# Reading a nanobody interface one substitution at a time

The most distinctive residue of this site is a tryptophan almost at the end of the target chain, the only one in a surface otherwise made mostly of small, aliphatic and charged side chains. The target is a response regulator transcription factor from Actinomycetes, perhaps one domain of it; such proteins switch bacterial genes in response to signals. The binder is a nanobody of 126 residues, numbered sequentially along the chain.

Target sequence: MGAGRRVIDPELAMSAWEIGDNPLTRREVEVLGLVAAGAETGQIATATNLSVGTVRNYLTTIVNKLGARNRIDALRTARENGWL

Starting binder sequence: DVQLVESGGGLVQAGGSLRLSCAASGFIPNVLIEYWGRQAPGKGREWVSGILGSNGRSAYASSVKGRFTISRDNAKNTLYLQMNNLKPEDTALYYCVKLAYYGDDNSPDRRTPYYWGQGTQVTVSS

The two are predicted to dock like this:
């Protein structure tokens, strides 16, 4: 008497588990999303009610958080991962 | 799946006005950014104007500020672009975009889907 049981592959379960992690906060997505839309820093500052300096600080934080070289690289990285 | 549909484009003479509309085919919760972009023949995409969902504030590209007004009718879930004093250089395919946010800052399941329309043509003759 023998019955087989199908067991889920642990590596497959780990891969499925890693999908969807987004390191960007809501505010960071707002700022980066406006950059992606083509808005200039001053227009982003106006929309977000932040100073231009604060917007630049957000962009620096985003670039560093994503391990990117610049904002163009950060946009590409975020899009490739579905974070934007 | 939800689709955005733009309308209100057409042929207009310089100095004229048009009002563009962007309607969604279904509900999109937690919209972060809604905006109008445009693409003229042989040119790249250009930001026109947007509204931030969190605070309702708007911003405009310098080329349209003072002439265009973005607005939203929450009851009709429709985004508008009122375009006044149109110029030949405003000729383009105008499209709307909505960026949504699902989840919260600490959720590993956060998602930020984009929704795009196919656009509506605006042609301004001199």
């Amino acid at each position: 008497m023998g019955a087989g049981r199908r067991v889920i592959d642990p590596e497959l379960a780990m891969s499925a588990w890693e999908i969807g992690d987004n390191p960007l906060t809501r505010r960071e997505v707002e700022v980066l999303g406006l950059v992606a839309a083509g808005a200039e820093t001053g227009q982003i500052a106006t929309a977000t009610n932040l100073s231009v300096g604060t917007v630049r600080n957000y962009l620096t934080t985003i670039v560093n958080k994503l391990g990117a070289r610049n904002r163009i690289d950060a946009l590409r990285t975020a899009r490739e991962n579905g974070w934007l | 799946d939800v689709q955005l549909v733009e309308s209100g484009g057409g042929l207009v003479q310089a100095g004229g006005s048009l009002r563009l509309s962007c309607a969604a085919s279904g509900f999109i919760p937690n919209v972060l950014i809604e905006y109008w972009g445009r693409q003229a023949p042989g040119k790249g995409r250009e930001w026109v104007s947007g509204i931030l969902g969190s605070n309702g504030r708007s911003a405009y590209a310098s080329s349209v500020k003072g002439r265009f007004t973005i607005s939203r009718d929450n009851a009709k879930n429709t985004l508008y672009l009122q375009m006044n004093n149109l110029k030949p250089e405003d000729t383009a395919l105008y499209y709307c975009v909505k960026l949504a946010y699902y989840g919260d800052d600490n959720s590993p399941d956060r998602r930020t889907p984009y929704y795009w329309g196919q656009g509506t043509q605006v042609t301004v003759s001199s």

The tryptophan is W83. It lies in a loop beside L84, close to helical residues that include R26, V29, E30, G33 and L34. A second patch runs from A37 through Q43 to N49. In the starting model, CDR1 and CDR3 covered the first region, while CDR2 and nearby framework residues reached the second.

Everything here was computed, not measured: the structures are models, and each verdict on binding rests on how a structure predictor scored the interface. At each step, substitutions were made in the parent sequence, meaning the best design so far, and the result was compared with it.

## 1. G53L, D109N and Y114D

G53 in CDR2 and D109 in CDR3 had no steady contact with the target. Y114, also in CDR3, packed against target L84. Predicted affinity increased, and all three substitutions entered the parent sequence. L53 and N109 still made no steady contact, while D114 formed a salt bridge with target R79. Opposite charges may have helped there, but the three changes came together and their shares cannot be separated.

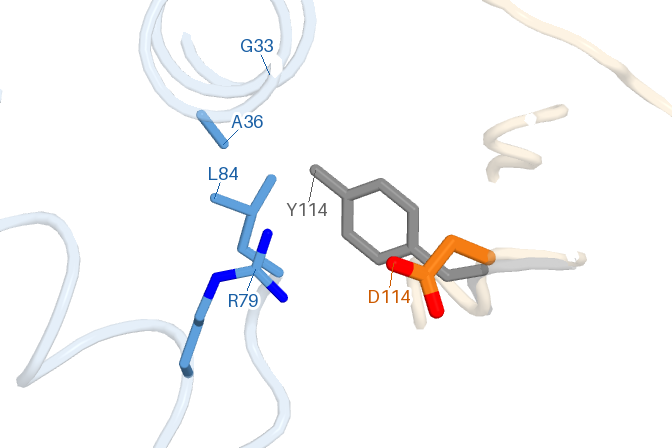
Close-up of Y114D, with the old side chain in gray, the new one in orange and target residues G33, A36, R79 and L84 in blue. Dashes in these pictures mark polar contacts in a single prediction; the discussion ignores those that don't recur across predictions.

## 2. L52Y

L52 sits in CDR2, where it packed on target residues E30, A47 and T48. With tyrosine there, predicted affinity was far lower, and the parent sequence kept L52. The model no longer settled on a reliable arrangement, so no new contacts can be read from it. The likely problem was the size of the ring in a space that had held leucine.

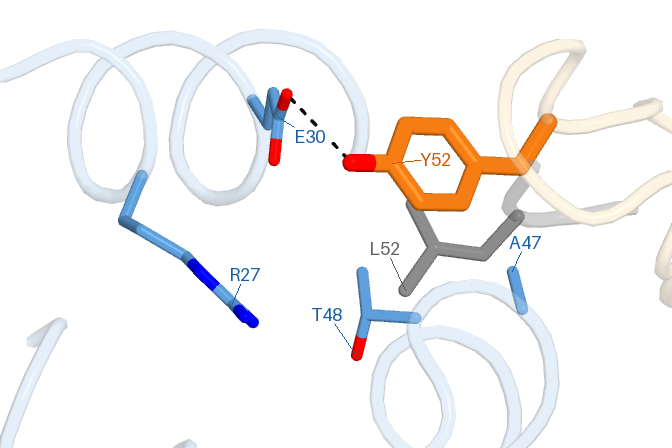
Close-up of L52Y with target residues R27, E30, A47 and T48.

## 3. L32T

L32 in CDR1 packed on R26 and V29 of the target. The threonine variant was greatly inferior by the score and was not carried forward. The binder shifted, and T32 made only light contact with R26 and E30. A59 gained contact with A47, but R110 lost its hydrogen bonds to the backbone of N22 and L24, and T112 lost the one to the backbone of L84. Threonine is smaller and more polar than leucine, which probably weakened the hydrophobic contact.

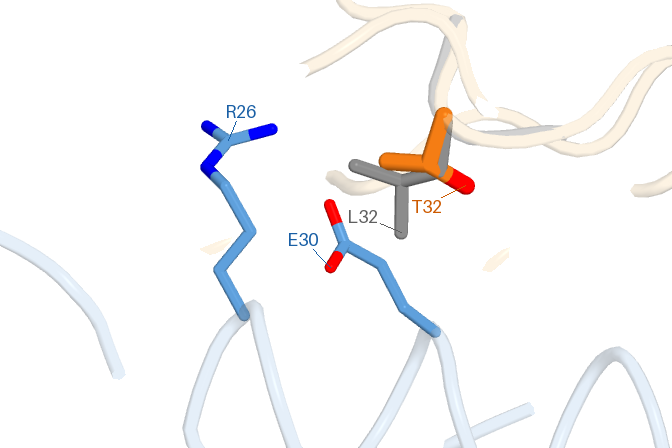
Close-up of L32T, the old binder laid onto the new pose, with target residues R26 and E30.

## 4. A59F

A59, at the end of CDR2, packed its small side chain on target Q43 and T46. Phenylalanine brought a large drop in predicted affinity, so A59 stayed. No trustworthy placement of the binder emerged. The simplest inference is one of bulk: a large ring replaced a single methyl group at a close contact.

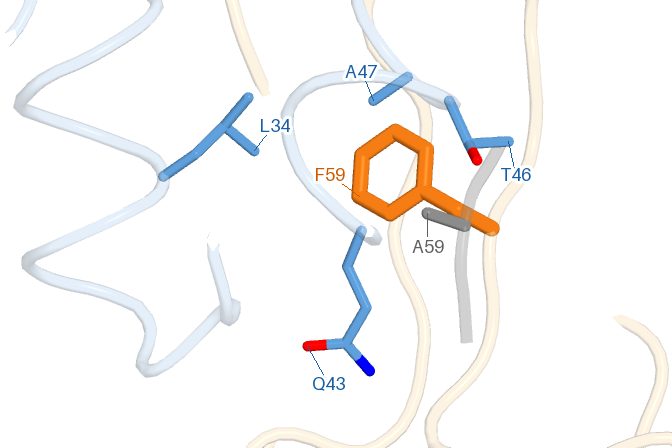
Close-up of A59F with target residues L34, Q43, T46 and A47.

## 5. L52P, G103W and D105R

This step returned to L52, with its contacts to E30, A47 and T48, and added two CDR3 positions. G103 had no steady contact; D105 made a hydrogen bond to the backbone of target R26. By the score the triple variant was far inferior, and the parent sequence was unchanged. Again the model gave no dependable pose. D105R placed a positive charge where a negative one had faced R26, which may have been unfavorable, but nothing here isolates it from the other two changes.

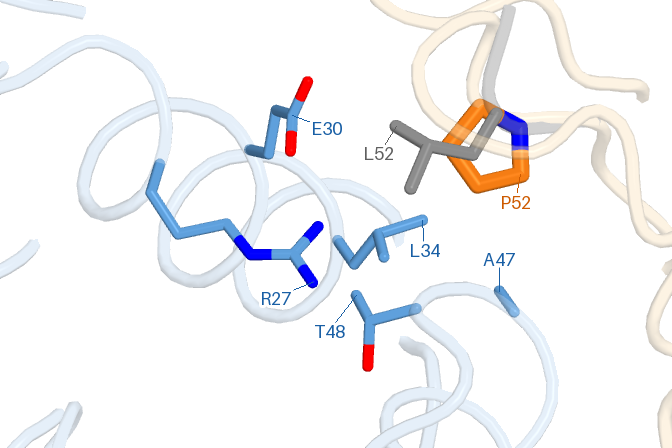
Close-up of L52P, the variant laid onto the earlier design's pose, with target residues R27, E30, L34, A47 and T48.

## 6. L52F

Here L52 was replaced alone, by an aromatic residue without tyrosine's hydroxyl. The leucine's partners were still E30, A47 and T48. Predicted affinity decreased sharply, and L52 was retained. Once more the binder could not be placed with confidence. Since phenylalanine and tyrosine both fared badly, the ring's bulk is a likelier cause than the hydroxyl.

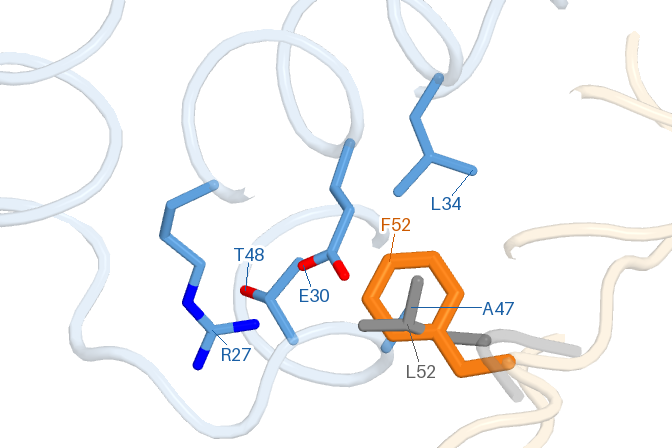
Close-up of L52F with target residues R27, E30, L34, A47 and T48.

## 7. R57N

R57 in CDR2 packed on target A47 and N49 with a long, charged side chain. Asparagine is shorter and neutral but still polar. The variant was superior by the score, and N57 joined the parent sequence. It packed on A47 and made a hydrogen bond to that residue's backbone, giving up the contact with N49. A compact polar group probably suited this spot better than a long charged one.

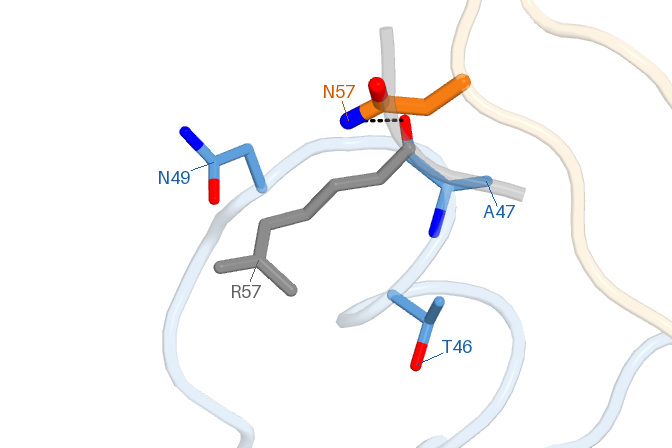
Close-up of R57N with target residues T46, A47 and N49.

## 8. Y35L

Y35 in CDR1 packed on target A37, a small residue beside the loop at G38 and A39. Leucine kept the hydrophobic character but removed the aromatic ring. Predicted affinity was much lower, and Y35 was kept. The pose became unreliable, so the contacts show no mechanism; loss of the broad ring over A37 is a reasonable guess.

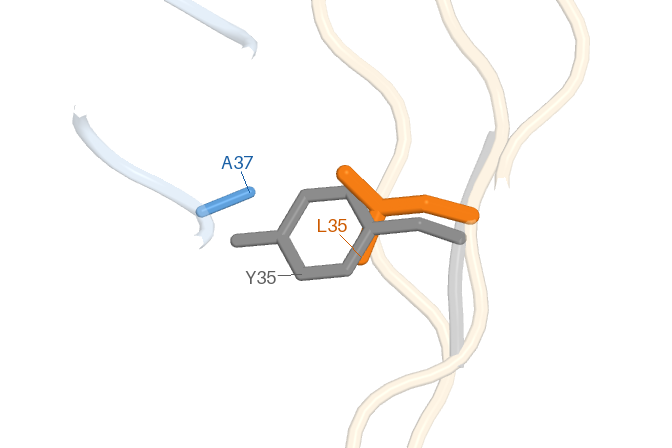
Close-up of Y35L with target residue A37.

## 9. S58Q

S58 in CDR2 made only slight contact with target T46. Glutamine is also polar and neutral, but longer. Predicted affinity decreased, plainly though not drastically, and S58 stayed. Q58 touched T46 just as lightly, while L52 gained contact with A47. These contacts do not explain the decline.

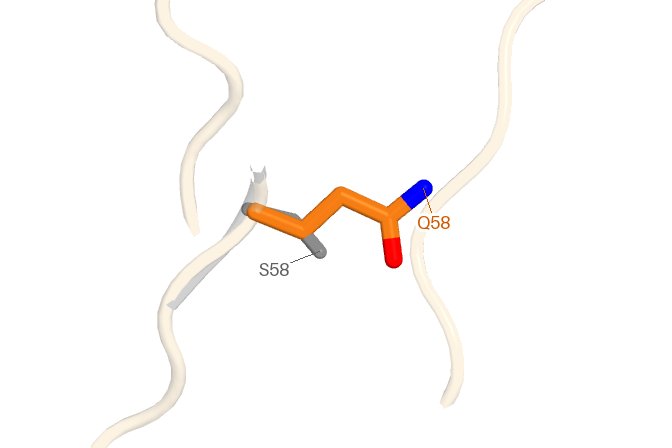
Close-up of S58Q, where no target residue is close enough to be drawn.

## 10. L52I, Y101F and P108I

L52 now packed on E30 and T48. In CDR3, Y101 packed on R26 and V29, and P108 lightly touched G20, D21 and N22. The combination was far inferior by the score, and none of it was adopted. I52 actually reached more of the target, touching E30, L34, A47 and T48, and F101 kept both of its partners. I108 brushed A16 and G20, and A59 gained A47. However, N57 lost its hydrogen bond to the backbone of A47, which may be part of the cost. No one substitution can be blamed.

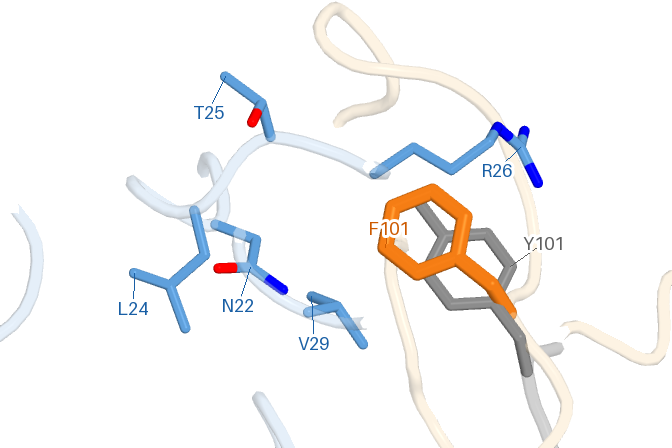
Close-up of Y101F with target residues N22, L24, T25, R26 and V29.

## 11. Y101L

This step tested Y101 alone, removing the aromatic ring that packed on R26 and V29. Predicted affinity was essentially unchanged, and the parent sequence kept its tyrosine. L101 made only light contact with R26. Meanwhile R111 gained hydrogen bonds to the backbone of I19 and G20 and packed on G82, which may have offset the loss.

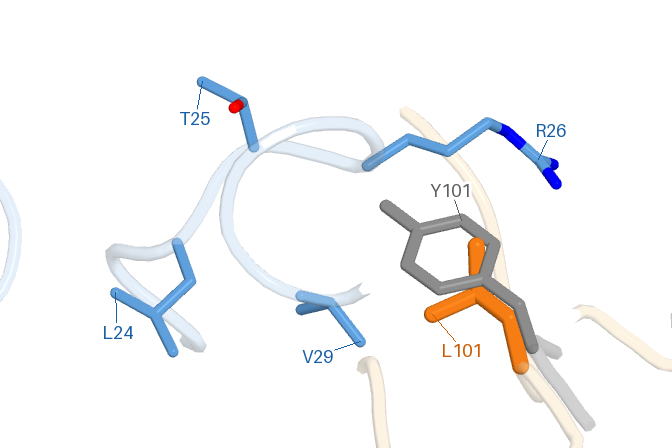
Close-up of Y101L with target residues L24, T25, R26 and V29.

## 12. N106V

N106 in CDR3 had no steady contact with the target. Valine exchanged a polar side chain for a hydrophobic one. By the score the two were level, and N106 was retained. V106 made no steady contact either, which fits a position with little direct part in the interface.

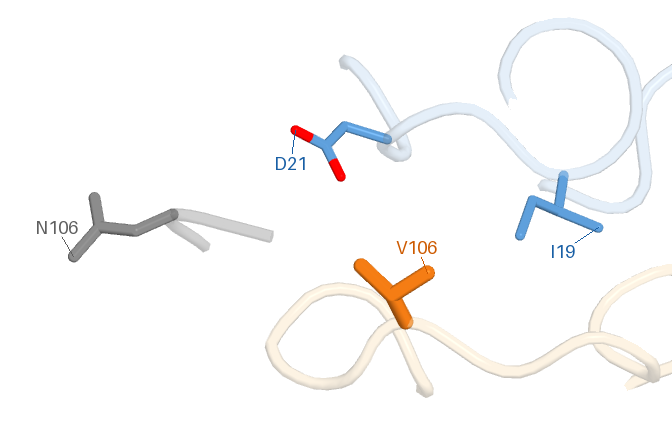
Close-up of N106V, the old binder laid onto the new pose, with target residues I19 and D21.

## 13. I33Y, D105W and N109F

I33 in CDR1 packed on E30, G33 and L34 of the target. In CDR3, D105 made its hydrogen bond to the backbone of R26, and N109 lightly touched I8. Predicted affinity fell a long way, and the parent sequence stood. Y33 kept only L34, and F109 had no steady contact. W105 packed on T25, R26 and V29, and R110 gained a hydrogen bond to N22, yet L32 lost R26 and V29, and N57 lost its hydrogen bond to the A47 backbone. The larger side chains may have displaced established contacts, though the three effects cannot be divided.

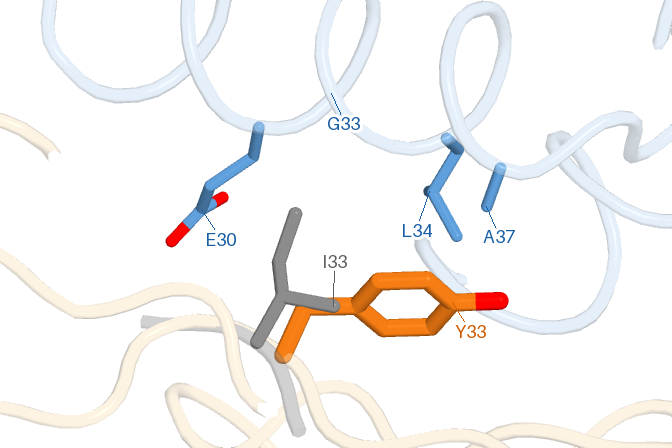
Close-up of I33Y with target residues E30, G33, L34 and A37.

## 14. L52N, N106Q and T112E

L52 packed on E30 and T48, and N106 had no steady contact. T112 in CDR3 packed on V29, W83 and L84, with hydrogen bonds to the backbone of W83 and L84. The triple variant was far inferior by the score and was dropped. No firm pose remained to interpret. T112E put a larger, charged side chain among hydrophobic neighbors, a plausible source of trouble, but its effect was not isolated.

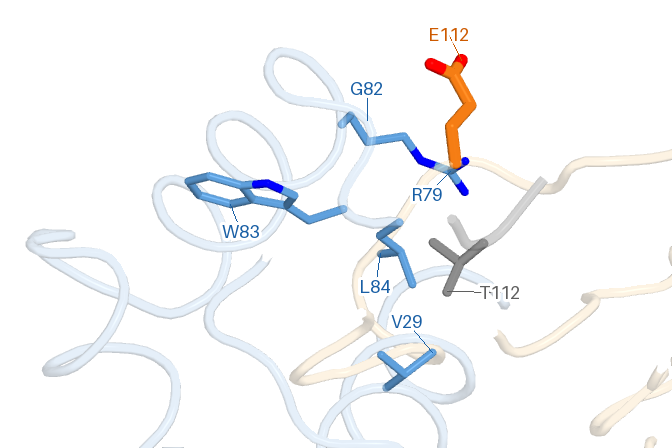
Close-up of T112E, the variant laid onto the earlier design's pose, with target residues V29, R79, G82, W83 and L84.

## 15. N57M

N57 packed on target A47 and made a hydrogen bond to its backbone. Methionine is longer and cannot replace that bond with its side chain. Predicted affinity was far lower, and N57 remained. M57 still packed on A47, but the hydrogen bond was gone and the pose moved; L32 lost V29, and T112 lost its packing on L84. Losing the polar group is the likeliest reason.

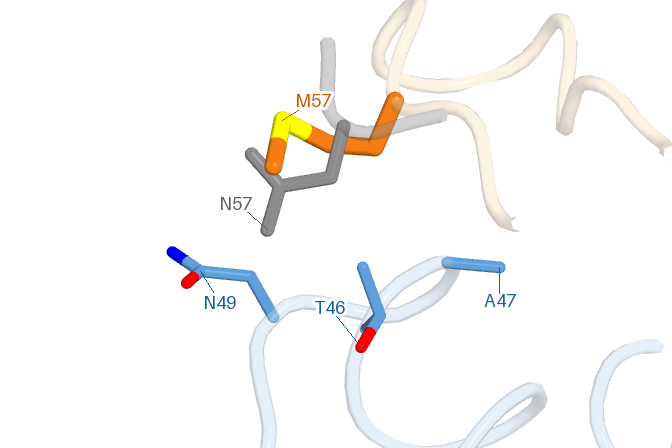
Close-up of N57M with target residues T46, A47 and N49.

## 16. P113Y

P113 in CDR3 had no steady contact with the target. Tyrosine replaced a compact, ring-constrained residue with a large aromatic one. Predicted affinity increased, and Y113 entered the parent sequence. It made no steady contact itself. Elsewhere, the backbones of P108 and R110 gained hydrogen bonds to N22, while L32 and Y101 lost packing on V29, and T112 lost its hydrogen bond to the W83 backbone. The benefit was probably indirect, through the loop.

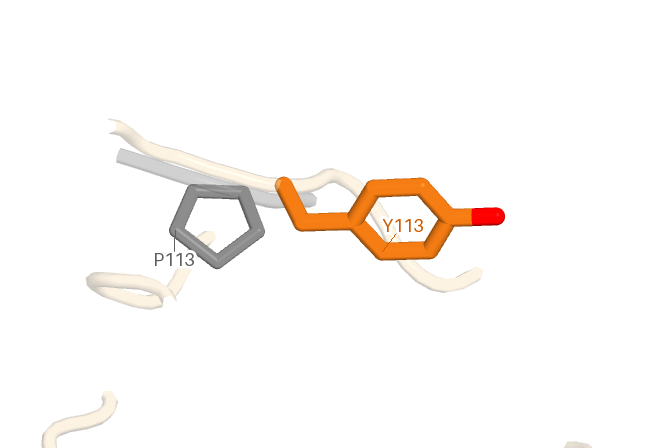
Close-up of P113Y, where no target residue is close enough to be drawn.

## 17. D114Y

D114 no longer had a steady contact in the parent model; its earlier salt bridge with R79 was absent. This substitution restored the starting design's tyrosine at that position. The variant was inferior by the score, and D114 stayed. Y114 lightly touched R5, G33, A36 and L84, and Y101 regained packing on V29. The added contacts do not explain the lower ranking.

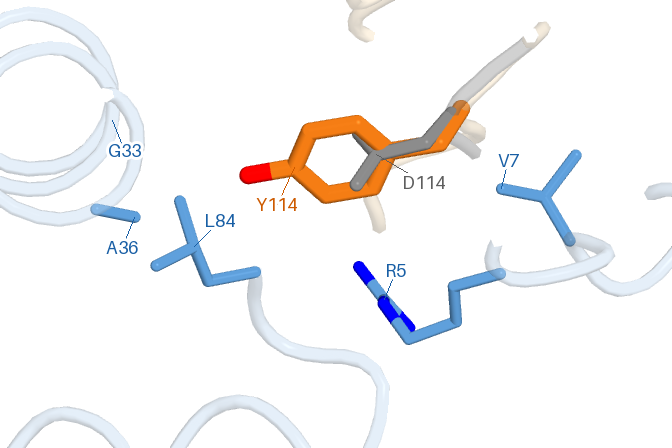
Close-up of D114Y, the old binder laid onto the new pose, with target residues R5, V7, G33, A36 and L84.

## 18. L99S

L99, at the start of CDR3, lightly touched target G33 and L84. Serine is smaller and polar. Predicted affinity dropped heavily, and L99 was kept. S99 had no steady contact. Lost hydrophobic character may matter here, but such slight contacts hardly account for so large an effect.

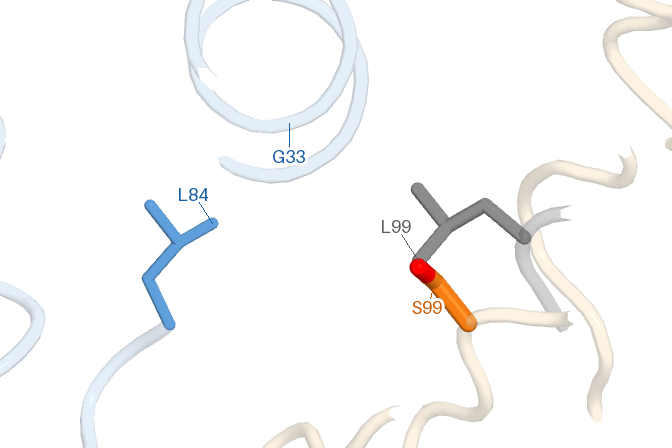
Close-up of L99S with target residues G33 and L84.

## 19. R111F

R111 in CDR3 packed on target G82. Phenylalanine removed its positive charge and added a ring. Predicted affinity was lower, by a plain margin, and R111 was retained. F111 packed on I19 instead, and L32 regained V29. Those gains leave the decline unexplained.

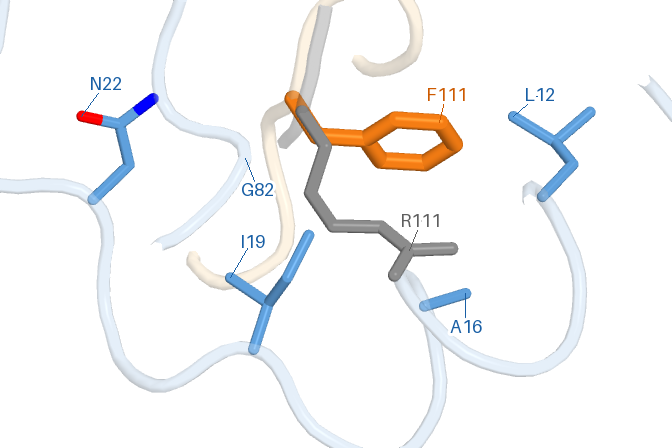
Close-up of R111F, the old binder laid onto the new pose, with target residues L12, A16, I19, N22 and G82.

## The best design and what this target wants

The best design was the one from step 16, carrying G53L, R57N, D109N, P113Y and Y114D. Its predicted affinity was far higher than that of the starting design, and its modelled interface was confident.

Final binder sequence: DVQLVESGGGLVQAGGSLRLSCAASGFIPNVLIEYWGRQAPGKGREWVSGILLSNGNSAYASSVKGRFTISRDNAKNTLYLQMNNLKPEDTALYYCVKLAYYGDDNSPNRRTYDYWGQGTQVTVSS

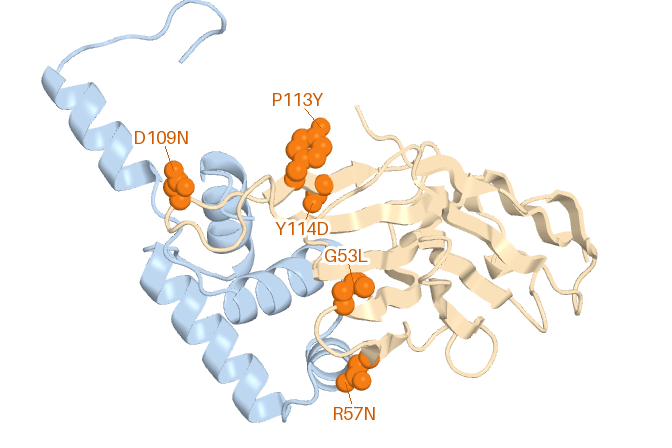
The whole final complex, with the target in pale blue, the binder in pale orange and the side chains that differ from the start as orange spheres.

The predictions favor a hydrophobic CDR1 against the target's helices: leucine at 32, near R26 and V29, and tyrosine at 35, over A37. Isoleucine at 33 packed on E30, G33 and L34, but its replacement was tried only alongside others.

In CDR2, they favor leucine at 52, beside E30 and T48. Aromatic rings there did badly on their own; proline, isoleucine and asparagine appeared only in losing combinations. Position 59 calls for something small near Q43 and T46, and position 57 for a short polar side chain that can bond to the A47 backbone, rather than a long charged or hydrophobic one.

CDR3 should preserve the hydrogen bonds to N22, L24, G82 and L84. Threonine at 112 serves the end of the target chain, though the case against glutamate there is confounded. Leucine at 99 and arginine at 111 were preferred to the single alternatives tried, as was aspartate over tyrosine at 114, for reasons the contacts leave open. Positions 101 and 106 tolerated the single changes tested, and tyrosine at 113 shows that a residue without steady target contact can still improve the prediction.

What to avoid, then, is bulk at 52 and 59, loss of hydrophobic character at 32, and loss of the compact polar group at 57. Whether any of these designs truly binds remains unknown.